Substitutions in a minibinder against Bacteroidales TraN

The target is the conjugative transposon protein TraN from Bacteroidales.

Target sequence: MRFCVTNIFVDNDILLFRFGLHNRSQIGYTIDFIRFYIQDAKKRKKTAVQQLEQQPLFSFNRPEEVAALSSCDFTVALPKFTIPDKKVLIIEIQERNGGRHFYYKLKNKQLINAEILFPEIVGKP

Starting binder sequence: GELYRKHINAKNLEKVILKLKGKNVRLRIITFDKKTGETTTLVFESKLPAEKVELFAKVLIKFHMKVYGATEITIIQIN

Structure prediction before any mutation:
């Protein structure tokens, strides 16, 4: 089971995260939830973990289940944000009634290099 | 039934999607690239928040043009 970020797009005040979810097992994968939250990049024993959750606006093509030996490509849209220095974005995906959970870490550098959805103005005046 | 089939036009698509405001709908999006003859069929369900319907329509069009090379979009409501 593999979870990856294929592309990140930006369009004005919207971030679009495109994901690949690849099921290389014989057991179907049902998505329970996907969360986006900002937290400290470094773990500190004396500091409580603080997470700032980012709420999705909508999604495209999110599957109910990724069948055995199958893949899907889906996209989640969020309000635009940046990641403060010394913090990271965590993208968490959890399996319903299962234990196949994934955490994808993004730094601000990866986020600010997002591709503009319309990089060129068509029909110049 | 077929909700929308035209050359990509954000205003026309927005009018169709506005009728779906606040509903859970299952949509079939069929895109066609005239340059390659390729057809892409995507199916999704989404509840459209009232305040985001226009934004959703614009992002839908831009995303499918960018990612799939769409020159035409057909949207069909399925039960």
């Amino acid at each position: 089971m593999r979870f990856c970020v294929t592309n990140i797009f930006v369009d004005n005040d919207i971030l679009l995260f495109r994901f690949g979810l690849h099921n290389r097992s014989q057991i179907g994968y049902t998505i329970d939830f996907i969360r986006f939250y900002i937290q400290d990049a470094k773990k500190r024993k004396k500091t409580a973990v603080q997470q700032l959750e980012q709420q999705p606006l909508f999604s495209f093509n999110r599957p109910e289940e990724v069948a055995a030996l199958s893949s899907c490509d889906f996209t989640v849209a969020l309000p635009k944000f940046t990641i403060p220095d010394k913090k990271v974005l965590i993208i968490e995906i959890q399996e319903r009634n299962g234990g196949r959970h994934f955490y994808y870490k993004l730094k601000n550098k990866q986020l600010i290099n997002a591709e503009i959805l319309f990089p060129e103005i068509v029909g110049k005046p | 039934g077929e909700l929308y089939r035209k050359h990509i036009n954000a205003k026309n698509l927005e009018k169709v999607i506005l009728k779906l405001k606040g509903k859970n709908v299952r949509l079939r999006i069929i895109t066609f690239d005239k340059k390659t003859g390729e057809t892409t069929t995507l199916v999704f369900e989404s509840k459209l928040p009232a305040e985001k319907v226009e934004l959703f329509a614009k992002v839908l069009i831009k995303f499918h043009m960018k990612v799939y090379g769409a020159t035409e979009i057909t949207i069909i409501q399925i039960n």

All structures and effects described here are computed predictions, and none has been confirmed by experiment.

1. The first trial makes F56V, K62E and F63R in the helix of the starting binder, the initial parent sequence. F56 contacts target F58 and F60, K62 meets target L117 and forms a salt bridge with target D11, and F63 contacts target F9, F60 and T75. Introduced together, the substitutions compromise predicted affinity. The variant cannot be placed reliably, but lost aromatic packing and a negative charge near target D11 are plausible causes.

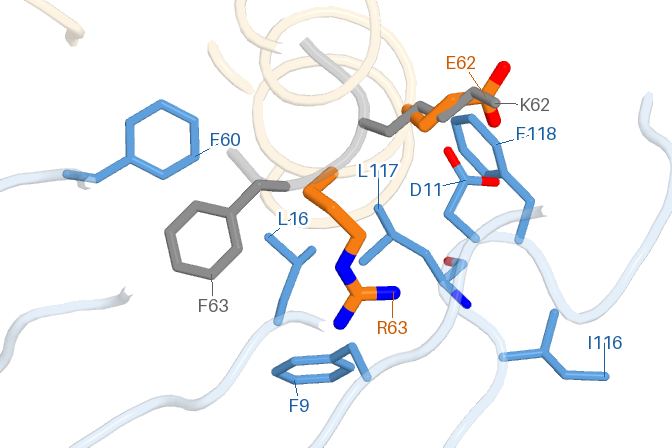
F63R and K62E, overlaid on the parent pose near target F9, D11 and F60, with old side chains gray, new ones orange and target residues blue. These views use one predicted model apiece and draw its polar contacts as dashes; the text follows the consensus of the predictions, so the two can differ.

2. V59S and L60Q replace a valine that contacts target L16, F58 and F60 and a leucine that contacts target F60. Once both are in the sequence, affinity is predicted to be about unchanged, and the parent is kept. The binding geometry is uncertain, leaving this tolerance of polar residues unexplained.

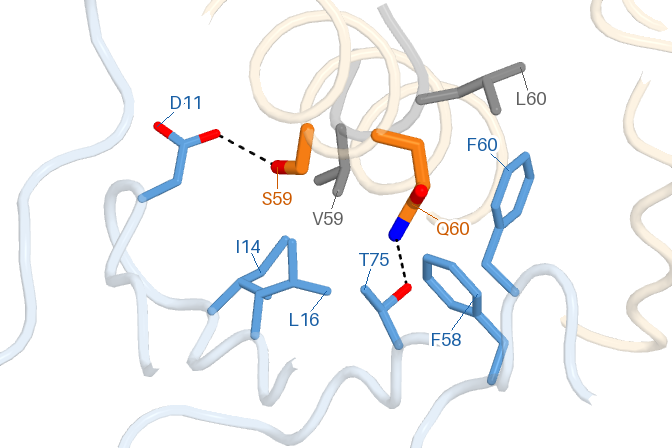
V59S and L60Q beside target L16, F58 and F60.

3. L42Q alters a residue of the binder's third strand that lies against target N61, and K62M replaces the lysine at target D11 and L117. No appreciable effect on affinity is expected, and neither is retained. Q42 makes no stable contact, while M62 meets target L117 and F118, which may offset the lost salt bridge.

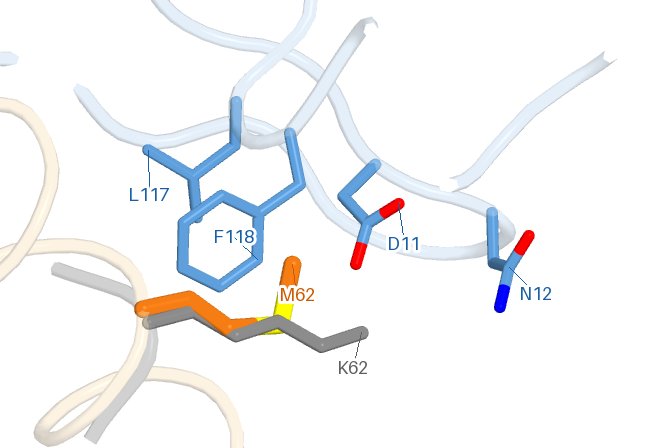
K62M beside target D11, L117 and F118.

4. K62L replaces the same lysine, and V67E replaces a valine resting on target F9. In the binder, the pair gives a lower modelled affinity and is discarded. No dependable pose emerges. Since a variant with hydrophobic M62 is tolerated, a charge against target F9 is the likelier cause.

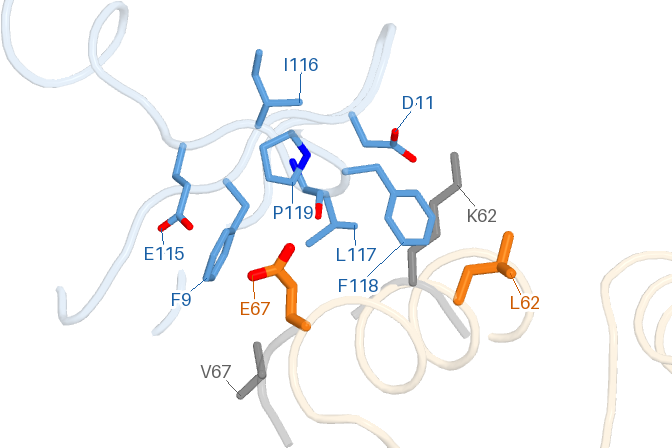
K62L and V67E, overlaid on the parent pose near target F9, D11 and L117.

5. V59I, K62D and V67A alter the helix where it meets target L16, F58 and F60, target D11 and L117, and target F9, respectively. With these in place, affinity is predicted to be lower, so the parent stands. The pose is unresolved, although D62 may repel target D11 and alanine may cover target F9 poorly.

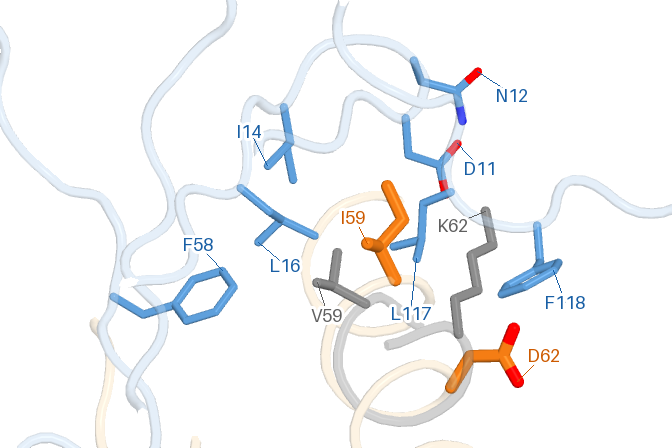
V59I and K62D beside target D11, L16, F58 and L117.

6. V59Q and K62N change the residues facing target L16 and D11, while F63I removes the ring against target F9, F60 and T75. The expected effect on affinity is detrimental, and the set is dropped. Without a reliable pose, reduced hydrophobic coverage is only a tentative explanation.

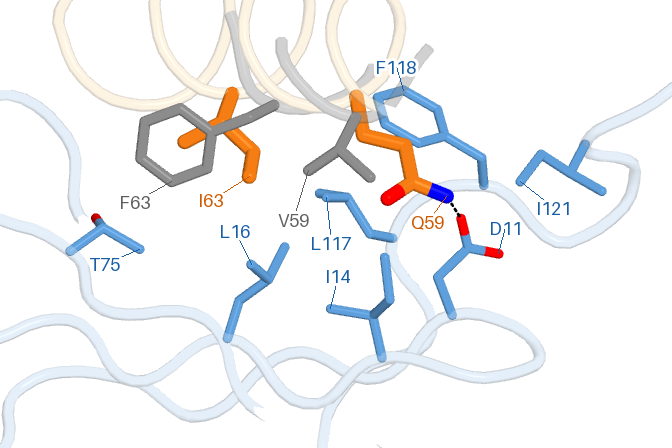
V59Q and F63I beside target D11, L16 and T75.

7. V43L changes a strand residue that only grazes target N61. K66Q replaces a helix lysine that contacts target F9 and L117 and forms a salt bridge with target E115. Together they give a greatly improved predicted affinity, and the variant becomes the parent sequence. Q66 contacts target L117 and hydrogen bonds to the backbone of target F118, whereas L43 has no persistent partner. Binder H64 gains a hydrogen bond to target N61, and K62 loses its packing against target D11. The new hydrogen bonds may explain the gain, though neither substitution is tested alone.

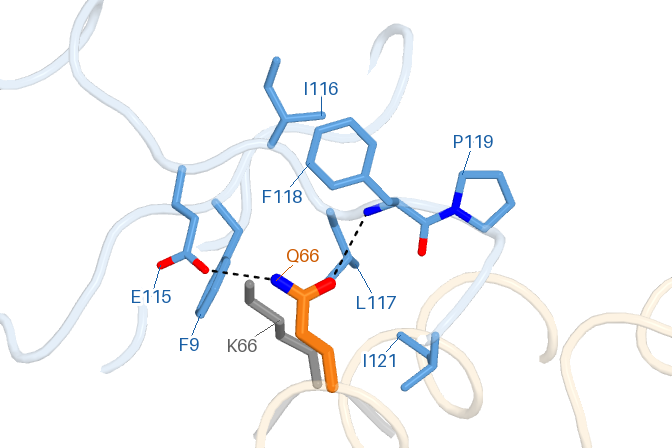
K66Q beside target E115, L117 and F118.

8. L60F enlarges the leucine against target F60, and Q66K replaces the glutamine bonded to target F118. Once they are present, affinity is expected to fall, and both are rejected. In a shifted pose, the new ring still meets target F60, but binder F63 leaves target R18. K66 regains the salt bridge to target E115 at the expense of the backbone bond, suggesting that the latter is more valuable.

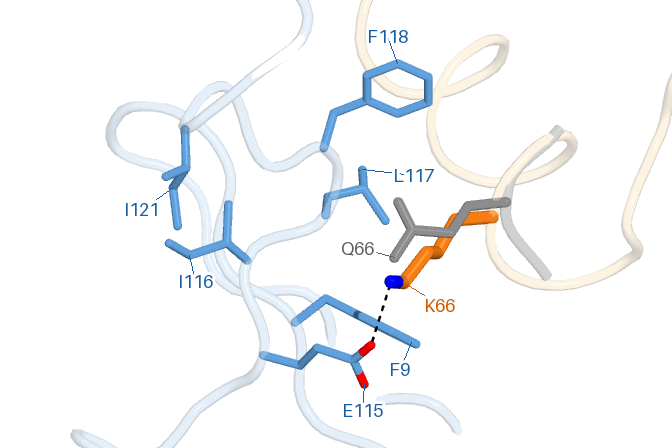
Q66K beside target E115, L117 and F118.

9. F56L replaces a ring now against target L57 and F58, and L60I reshapes the side chain on target F60. The predicted effect on affinity is beneficial, and both enter the parent sequence. The binder shifts, with L56 contacting target I14 and F58 and I60 spanning target F58 and F60. Binder F44 gains target F58 as V59 loses it, L55 moves from target I14 to N12, and Y68 reaches target D73. The benefit may come from this broader repacking.

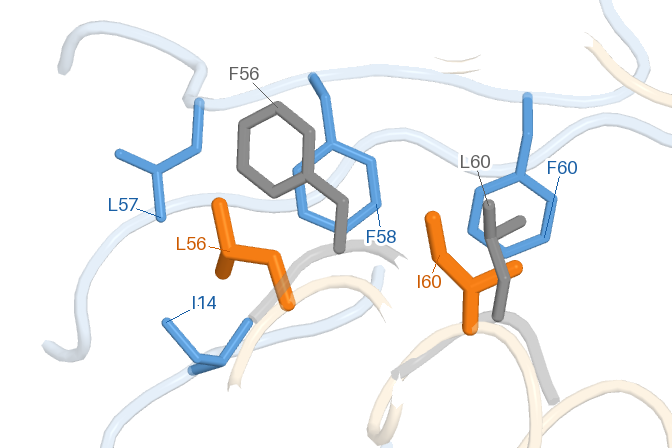
F56L and L60I beside target I14, F58 and F60.

10. L13Y changes a loop residue with no stable contact, L56F restores the ring at target I14 and F58, and V59T replaces a valine against target D11, I14 and L16. Introduced into the binder, they greatly improve modelled affinity and are carried forward. Y13 reaches target P119, F56 covers target I14, L57 and F58, and T59 hydrogen bonds to target D11. The pose adjusts, bringing binder I29 and L42 onto target F60, while H64 loses its bond to target N61. Threonine plausibly suits a site bordered by both a carboxylate and hydrophobic residues, but the individual contributions are not separated.

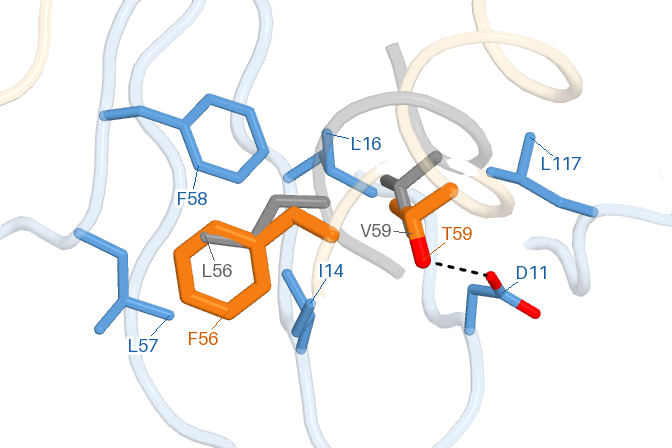
V59T and L56F beside target D11, I14, L57 and F58.

11. E45N changes a strand residue whose backbone pairs with that of target S59, and T59Y replaces the threonine bonded to target D11. With both in the sequence, predicted affinity is much lower, and the parent is kept. N45 disengages, and Y59 contacts target D11, I14 and F58 without the hydrogen bond. Binder S46 also loses its bond to target L57, so the bulky tyrosine may disturb the neighboring strand contacts.

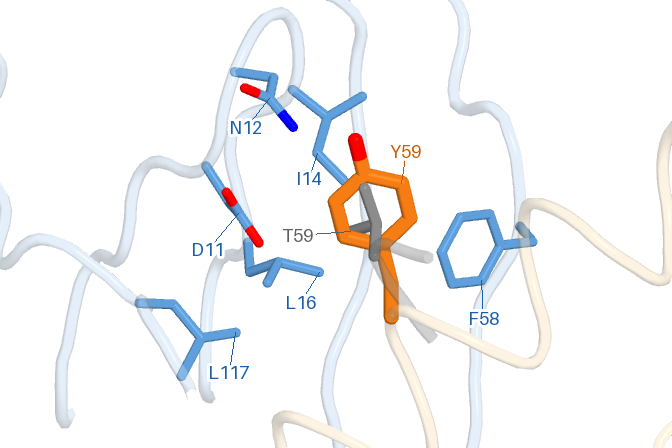
T59Y beside target D11, I14 and F58.

12. F44V removes a ring from target F58 and F60, and E45F changes the residue paired with target S59. The computed effect on affinity is detrimental, and neither is retained. V44 loses contact, and F45 lies against target F58 without the backbone bond. Binder I29 and L42 leave target F60 as the pose shifts, suggesting that a ring at position 45 does not make up for one at 44.

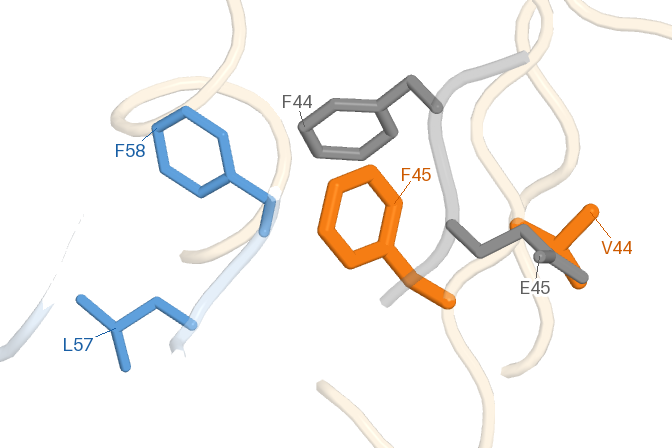
E45F and F44V near target L57 and F58, with the parent overlaid on the new pose.

13. I29L alters a second-strand contact with target F60, while F44K and E45L again change the residues at target F58, F60 and S59. The combination severely compromises predicted affinity and is discarded. None of the new residues holds a contact, and binder L43 loses its backbone pairing with target N61. Lysine probably suits the aromatic patch poorly, though all three changes may contribute.

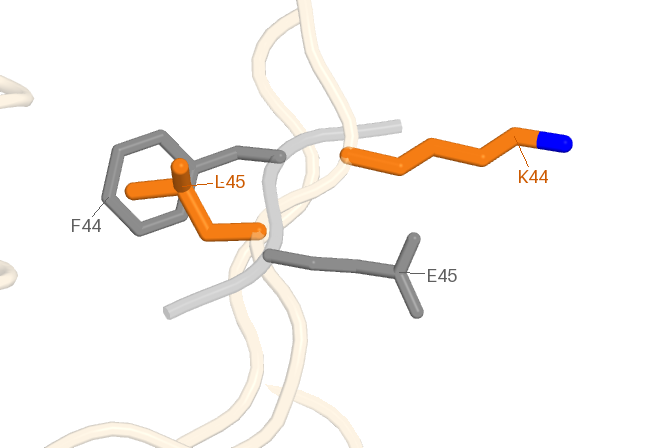
F44K and E45L, with the parent overlaid on the new pose and no target residue near enough to draw.

14. L42S, L43I and S46Y all lie in the third strand. L42 contacts target F60 and N61, L43 pairs through its backbone with target N61, and S46 touches target F58 and bonds to the backbone of target L57. After these substitutions, affinity is expected to be far lower, so the parent stands. S42 and I43 disengage, Y46 meets target F60 in a shifted pose, and binder F44 leaves the aromatic patch. The strand appears to lose its seating.

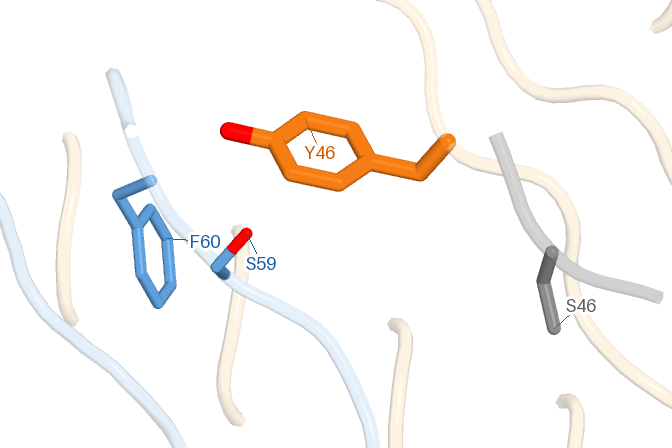
S46Y near target S59 and F60, with the parent overlaid on the new pose.

15. L43I changes the residue paired with target N61, and F56L removes the ring from target I14, L57 and F58. The predicted effect on affinity is strongly detrimental, and the pair is dropped. The pose shifts, L56 keeps target I14 and F58, and I43 loses the hydrogen bonds. Because L56 belongs to an improved variant in trial 9, suspicion falls on isoleucine's branching close to the backbone, although the ring may matter more in this parent.

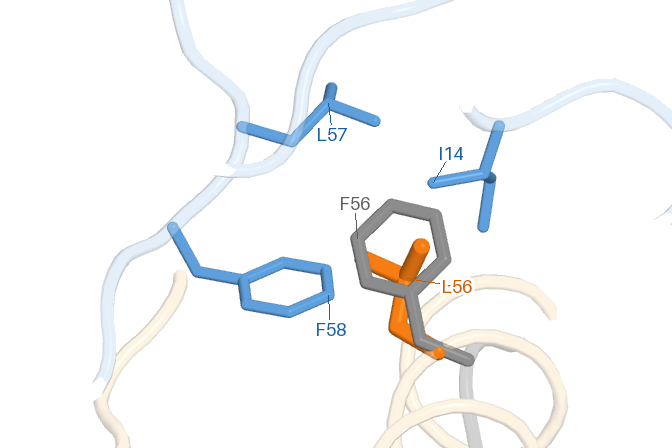
F56L beside target I14, L57 and F58.

16. K11M changes a loop residue with no regular partner, Y13A removes the ring on target P119, and F56I replaces the one on target I14, L57 and F58. In the binder, they give a much weaker computed affinity and are rejected. Neither M11 nor A13 engages the target, and I56 retains only target F58 in an altered pose. The smaller side chains at 13 and 56 probably cover too little surface.

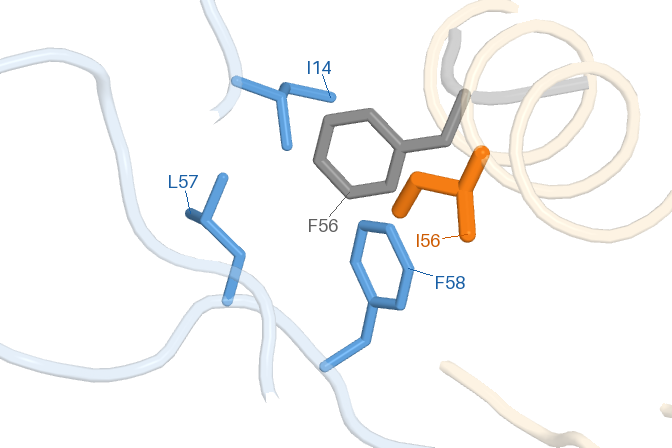
F56I beside target I14, L57 and F58.

17. L42M and I60W change two residues on target F60, and K62L replaces the lysine that bridges to target D11 and contacts target L117 and P119. Once they are introduced, affinity is predicted to be lower, and the parent is kept. M42 touches only target N61, W60 spans target F58 and F60, and L62 meets target L117 and F118. The new packing apparently fails to offset the lost contacts, including the salt bridge.

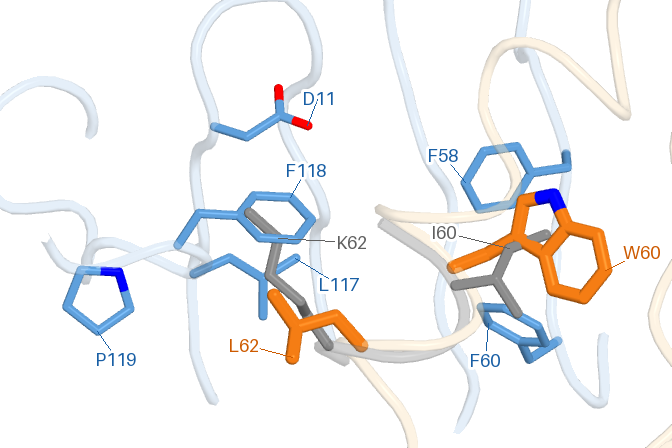
K62L and I60W beside target D11, F58, F60 and L117.

18. E45S changes the residue paired with target S59, and F56M puts a flexible chain in place of the ring on target I14, L57 and F58. The expected effect on affinity is strongly detrimental, and neither is retained. S45 loses the pairing, M56 keeps only target F58, and binder I29 and L42 leave target F60. Serine may support the strand geometry less well, and methionine may fill the patch less completely.

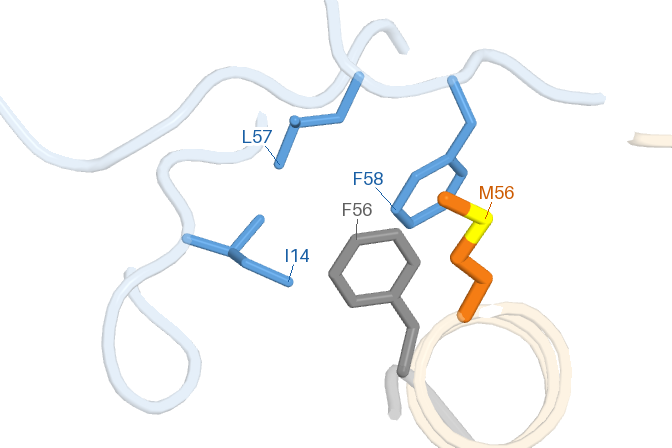
F56M beside target I14, L57 and F58.

19. T41Y enlarges a strand residue in marginal contact with target N61, and F63L removes the ring among target F9, R18, F60 and T75. Together they give a sharply reduced predicted affinity and are discarded. Y41 finds no stable partner, while L63 contacts target F60, T75 and L117 but misses target F9 and R18. The pose shifts and binder I29 and L42 lose contacts, suggesting that F63 helps position the binder.

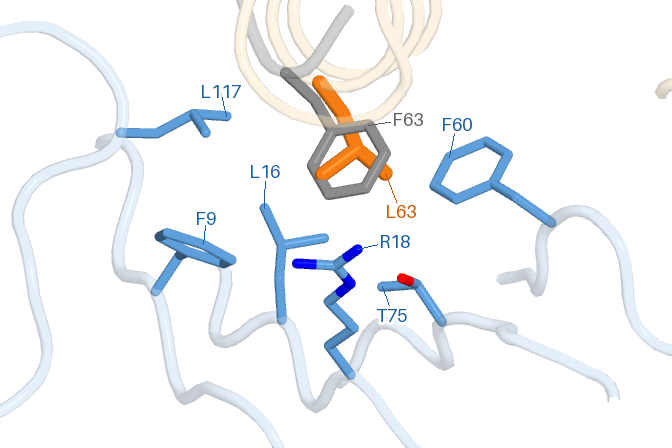
F63L beside target F9, R18, F60 and T75.

The best design overall comes from trial 10. It carries L13Y, V43L, V59T, L60I and K66Q, has a confidently modelled interface, and is predicted to bind far better than the starting sequence.

Final binder sequence: GELYRKHINAKNYEKVILKLKGKNVRLRIITFDKKTGETTTLLFESKLPAEKVELFAKTIIKFHMQVYGATEITIIQIN

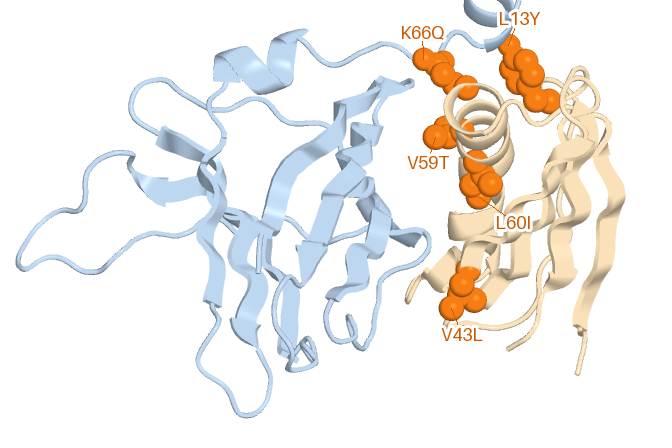
The final complex, with the target pale blue, the binder pale orange and side chains that differ from the start as orange spheres.

The predictions favor a binder that covers the target's hydrophobic strand surface with a helix and an adjoining strand. On the helix, they favor F56 against target I14, L57 and F58, I60 against target F60, and F63 and V67 against target F9 and R18. Polar partners border this core: T59 and K62 at target D11, and Q66 at the backbone of target F118. In the loop, Y13 adds an aromatic contact with target P119.

On the binder's strands, the predictions favor hydrophobic I29, L42 and F44 around target F60, with L43, E45 and S46 hydrogen bonding to the backbone of target N61, S59 and L57, respectively. They disfavor variants with acidic residues at binder position 62 or 67, a bulky ring at 59, no ring at 44 or 63, isoleucine at 43, or a replacement for E45. Because every trial combines substitutions, these preferences for individual positions remain inferences.